# Designing a minibinder against a cyanobacterial monooxygenase

Our target is an antibiotic biosynthesis monooxygenase from Cyanobacteriota, or possibly one domain of it.

Target sequence: MNDSLLTIVARIKAKPGMEDRMRQDLLGLLATTRAESGCITFDLLKDINEPTVFVLYENWKDRAALDAHFEQPYVKQVLQAYEETLAEPIEVLSLRKIEPS

Starting binder: GRLSLEEFIDYAAEKLLEEARRNGPVSKETFRYYFDELIEYVKDRPRLARRLRKLFEKVMRRAGEGPARHQIYYFVLDVRVAVRLDRERRRRQ

Here is the predicted structure of the unmutated complex.
Amino acid sequence: MNDSLLTIVARIKAKPGMEDRMRQDLLGLLATTRAESGCITFDLLKDINEPTVFVLYENWKDRAALDAHFEQPYVKQVLQAYEETLAEPIEVLSLRKIEPS
Amino acid sequence: GRLSLEEFIDYAAEKLLEEARRNGPVSKETFRYYFDELIEYVKDRPRLARRLRKLFEKVMRRAGEGPARHQIYYFVLDVRVAVRLDRERRRRQ
């Protein structure tokens, strides 16, 4: 049963002209993140109307799994790159799936 | 309208405190470590540093473990990005 999954939706807006660099940085996370034992879903999405906007849609077994993810060197590298590539702070939603009774 | 730097910091702090109420797994020592890095980053802005220290004290007074590590990372990143953007804006004027 996956009743306690932690869902993350992160909206990430690149500076104009940094779209390709942001896309490559985020793409670089996919294979390694998906291989983490606590990662259930890790999808990179692009806003179809706003070329600077990306979304990460994630499901994690629990908060500890997400915390372990943030300790990975490949994640720390992307977080450092955000200081140059982000147009605005990241919007993050931490969510639980709502299910019918 | 756009938030001033101080208004954004207050907004981000409110979000961090709300998430902390849901009981993160991170120790107070871990939060102190990342917070000290942030204070050093903003040391040229004493009013901002004081505001952040008051936030830190408020979080530390709350019982238990404090915010989850990923929430601390998002908070620290958001403040650093906001400060960088404010610095860039000031240099262009």

Every structure and outcome here comes from computation rather than measurement.

## 1. R80G

We begin with R80G in the binder's fourth helix. The starting design, our current lead, has no reliable pose on the target, so we cannot say what R80 touches. As long as R80G is included, the binder is predicted to underperform the current lead. The pose stays uncertain, though glycine's flexibility may destabilize the helix.

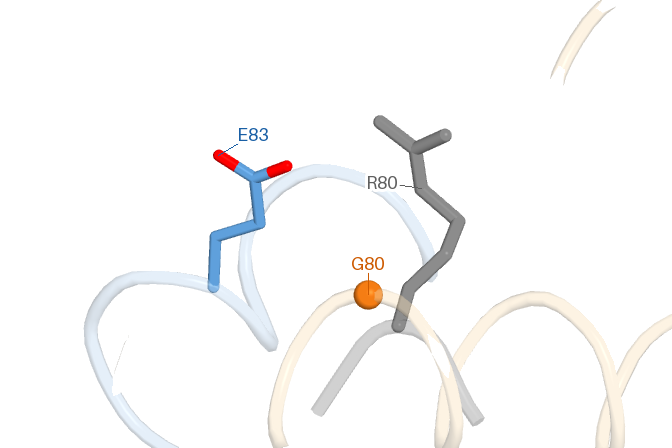
R80G near target E83, with the old side chain in gray, the new one in orange and the target in blue. Dashes in these pictures mark polar contacts in a single prediction; some don't hold up in repeat predictions, and the text doesn't count them.

## 2. Y73W

Y73W enlarges an aromatic residue on the same helix, its partners unknown. Compared with the current lead, the binder carrying Y73W shows essentially no change in predicted affinity. It still cannot be placed with confidence, so contacts offer no explanation.

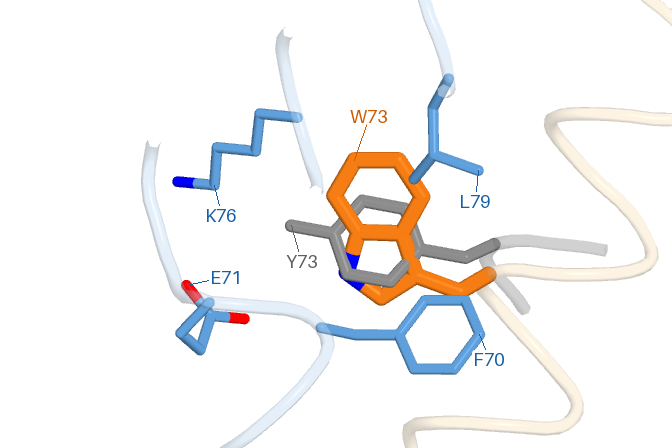
Y73W beside target F70, E71, K76 and L79.

## 3. Y74H

Next door, Y74H gives a smaller, polar ring to another position whose contacts we cannot assign. If it is engineered into this binder, the target is expected to find it a looser partner. No dependable pose emerges, and the reason remains open.

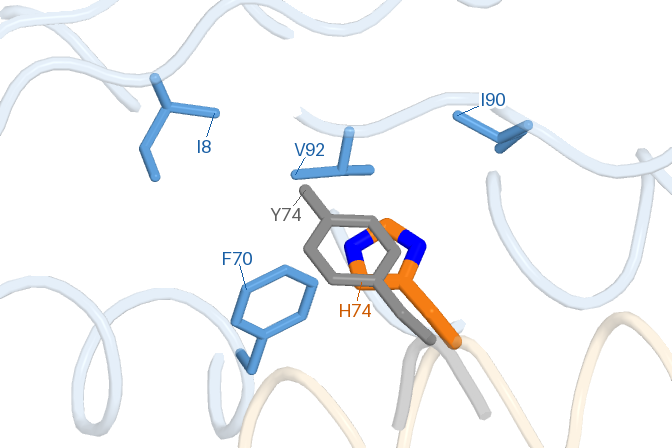
Y74H among target I8, F70, I90 and V92.

## 4. R22I

Over in the binder's first helix, R22I puts a hydrophobic residue in place of an arginine with no established partner. It leaves the modelled hold on the target about as it was in the current lead. The docking remains unresolved, and we keep R22.

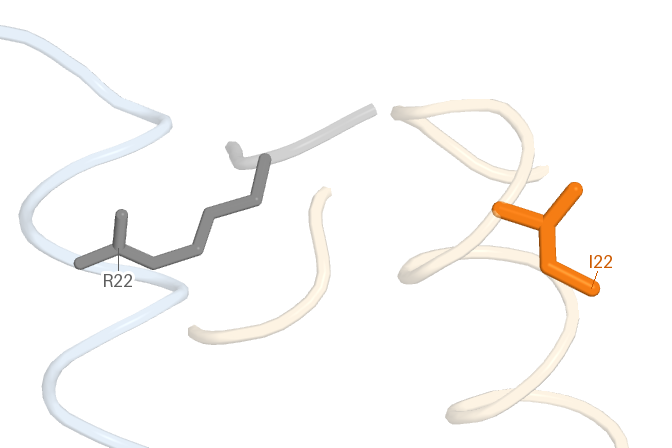
R22I, with the old binder laid onto the new pose and no target residue near enough to draw.

## 5. R84Y

Back on the fourth helix, R84Y trades a charge for an aromatic ring, again with no known contacts to guide us. With R84Y included, we expect the binder to fall behind the current lead. Its placement is too uncertain to tell us why.

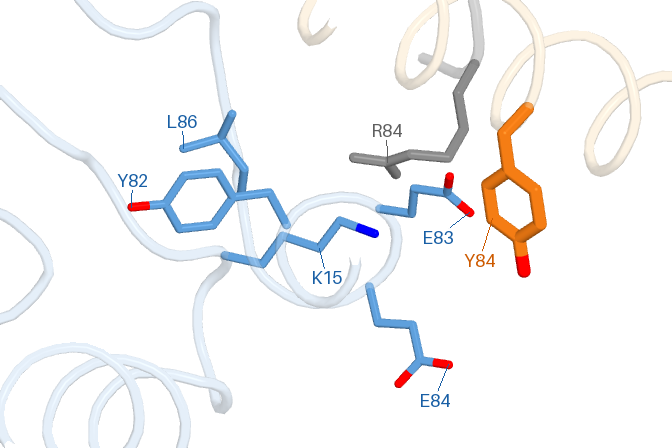
R84Y near target K15, Y82, E83, E84 and L86.

## 6. Y74I

We return to binder Y74, its partners still unknown, and try the branched, aliphatic Y74I. In comparison to the current lead, this binder shows a large gain in predicted affinity. We now have a confident pose, with I74 resting against target F70. A compact hydrophobic side chain probably fits here better than the more polar rings of tyrosine and histidine. We carry Y74I forward.

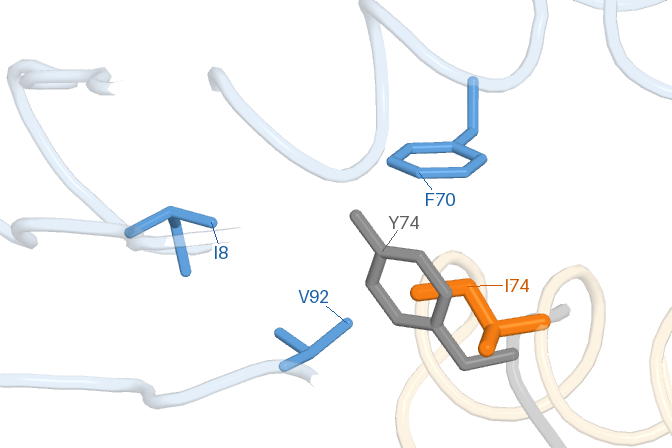
Y74I beside target I8, F70 and V92.

## 7. R21K

Consider R21K in the first helix. Binder R21 forms a salt bridge with target E71, while sitting near the like charge of target K76. If we build in R21K, the target is predicted to find this binder a looser partner than the current lead. Lysine keeps the charge but makes no lasting contact, which suggests that the bridge needs arginine's longer reach and broad tip. R21 stays.

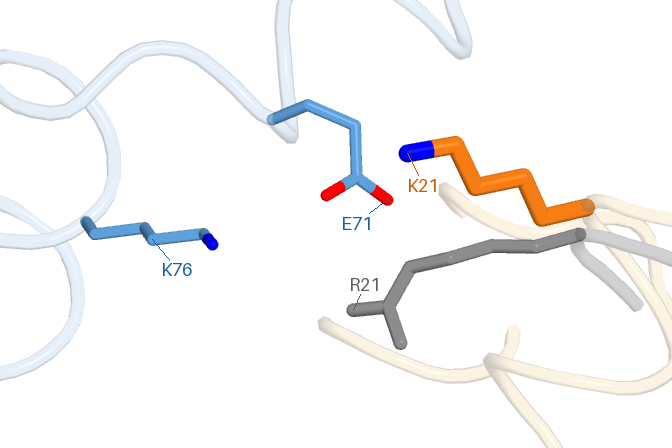
R21K with target E71 and K76.

## 8. R80K

R80K makes the same swap on the fourth helix, where R80 lies against target E83 and forms a salt bridge with it. The mutation leaves the computed hold tighter than the current lead's. K80 preserves both interactions, and binder R84 gains packing against target E84. Perhaps lysine supplies the charge that glycine lacks while giving its neighbour room to settle. R80K joins the lead.

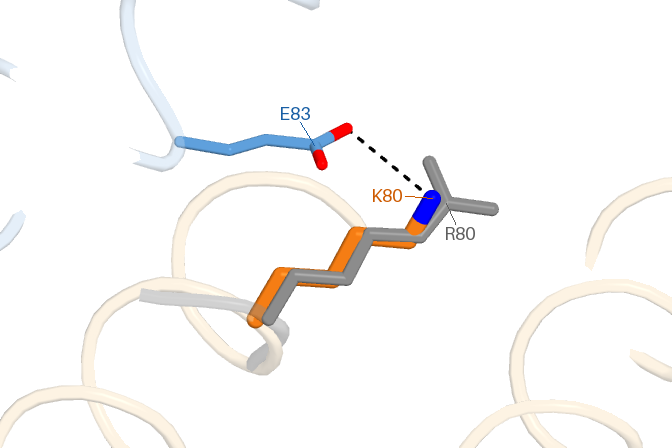
R80K next to target E83.

## 9. D78N

D78N removes a negative charge from a binder residue that touches target P89 and hydrogen-bonds to the backbone of target I90. As long as D78N is included, the binder is predicted to outbind the current lead. N78 keeps both contacts, and binder L85 now meets target A87. A neutral amide plausibly costs less to bury against backbone, and it can donate hydrogen bonds as well as accept them. We keep D78N.

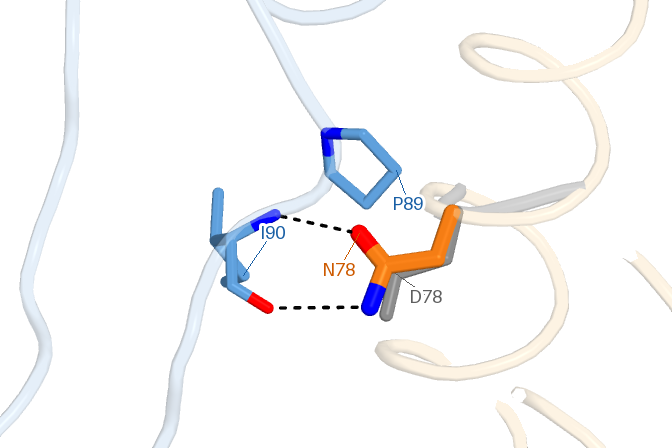
D78N alongside target P89 and I90.

## 10. H70I

Now take H70I. Binder H70 nestles against target R63, L66 and F70, and hydrogen-bonds to target D67 through both backbone and side chain. Relative to the current lead, the binder carrying H70I shows a large loss of predicted affinity.

Isoleucine retains only the contacts with target L66 and F70, and the changes spread. Binder R21 loses its bridge to target E71, and binder R62 its bond to the backbone of target V92, while binder F8 and E19 pick up target P89 and R63, respectively. This suggests that the binder shifts without a flat ring to seat it here. We retain H70.

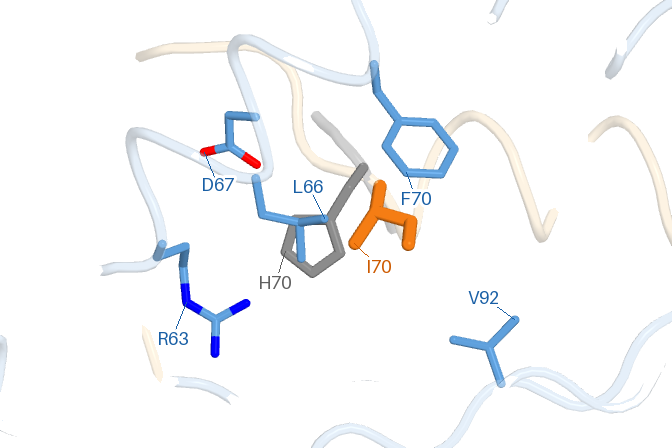
H70I among target R63, L66, D67, F70 and V92.

## 11. V81I

V81I adds one carbon to a binder valine lying against target L86, E88 and P89. If it is engineered in, the target is expected to find the binder much the same partner as the current lead. I81 touches the same residues, but binder L77 loses target L86 and binder L85 loses target A87. The extra bulk seems tolerated without adding anything, so V81 stays.

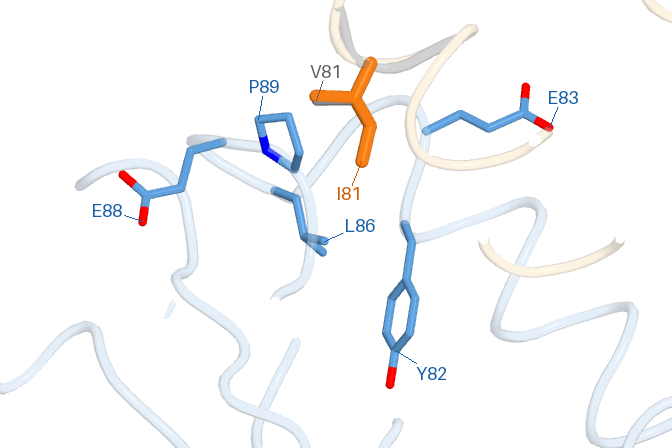
V81I with target Y82, E83, L86, E88 and P89.

## 12. A68H

In the loop before the binder's fourth helix, A68H replaces an alanine that touches target R63. It leaves the predicted hold about level with the current lead's. Histidine keeps the packing and adds a hydrogen bond to that arginine, but this may merely replace a bond to water. The lead is unchanged.

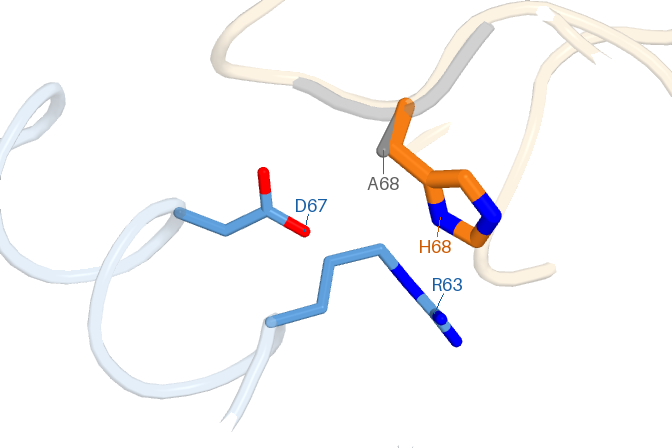
A68H near target R63 and D67.

## 13. R62K

R62K takes us to the binder's third helix, where R62 forms a salt bridge with target E91 and a hydrogen bond to the backbone of target V92. With R62K included, the binder is predicted to track the current lead closely. The backbone bond survives, while the bridge goes, as does the contact between binder L85 and target A87. Apparently neither is essential. We stay with R62.

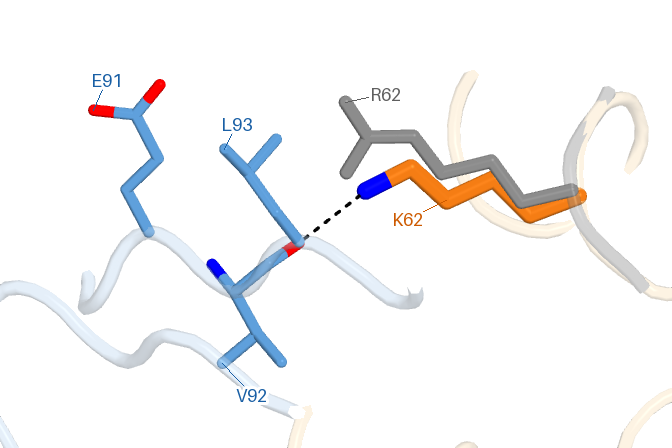
R62K beside target E91, V92 and L93.

## 14. V81K

V81K puts a positive charge where the binder's valine meets target L86, E88 and P89. Compared with the current lead, this binder shows a steep drop in computed affinity.

K81 keeps that packing, adds target A87 and hydrogen-bonds to the backbone of target L86, but it also approaches target K15. Elsewhere, binder R84 gains a bridge to target E83, while binder R21 loses its bridge to target E71 and binder R69 its backbone bond to target D67. Repulsion from K15 and the cost of partly burying a charge likely outweigh the gains. We keep valine.

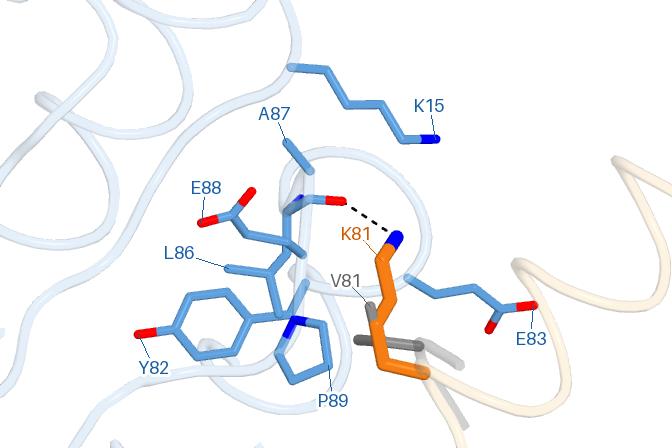
V81K among target K15, L86, A87, E88 and P89.

## 15. H70F

H70F offers a nonpolar ring in place of the binder histidine that contacts target R63, L66, D67 and F70. If we engineer it in, the target is predicted to find the binder an essentially unchanged partner. Phenylalanine preserves the packing and the backbone bond to target D67, although the side-chain bond disappears and binder R69 stops packing against target E71. Set beside H70I, this suggests that ring shape matters more than histidine's polarity. The current lead stands.

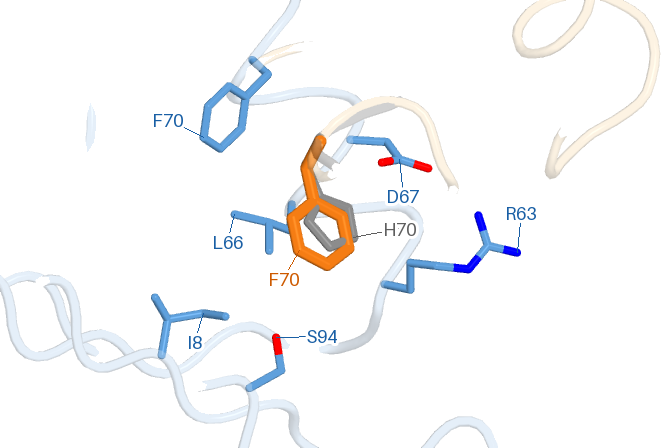
H70F with target I8, R63, L66, D67, F70 and S94.

## 16. P25D

P25D replaces a binder loop proline that leans on target R63. Versus the current lead, it leaves the modelled hold much as it was. Aspartate forms a salt bridge with that arginine, which may only offset the loss of proline's packing and rigidity. We keep P25.

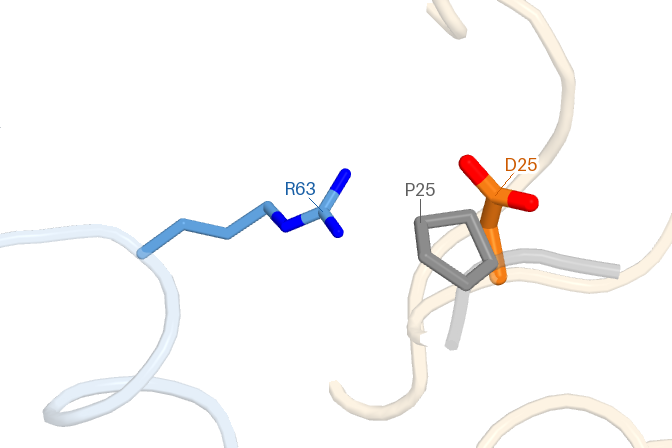
P25D next to target R63.

## What this target wants from a binder

The best design overall carries Y74I, D78N and R80K, and is predicted to bind far better than the start.

Final binder: GRLSLEEFIDYAAEKLLEEARRNGPVSKETFRYYFDELIEYVKDRPRLARRLRKLFEKVMRRAGEGPARHQIYIFVLNVKVAVRLDRERRRRQ

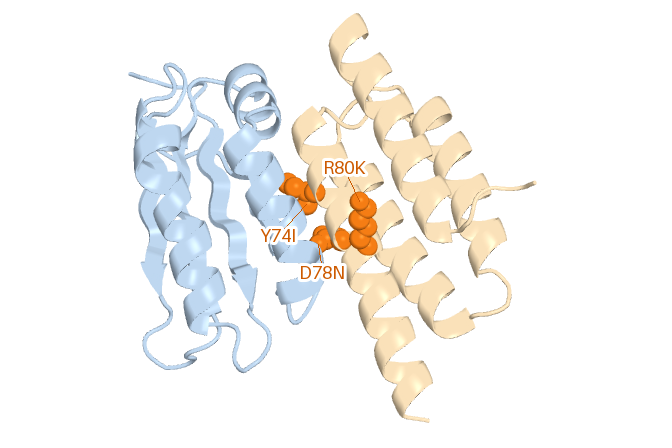
The final complex, with the target pale blue, the binder pale orange and side chains that differ from the start as orange spheres.

The predictions favor an interface carried by the binder's fourth helix. At its centre, they favor compact, hydrophobic I74, which in the final model meets target F70, I90 and V92. Binder Y73 and L77 extend that packing toward target L79, Y82 and L86. Binder position 70 does best with a flat ring, histidine or phenylalanine, and position 81 with valine or isoleucine.

Around that core, the predictions prefer neutral N78 against the target's backbone, K80 opposite target E83, and the long R21 reaching from the first helix to target E71. Extra polar contacts from the binder's loops to target R63 bring no clear predicted benefit.

As for what to avoid in the binder, the predictions argue most strongly against tyrosine or histidine at 74, isoleucine at 70 and lysine at 81. They also disfavor lysine at 21 and, though tested only without a reliable pose, glycine at 80 and tyrosine at 84.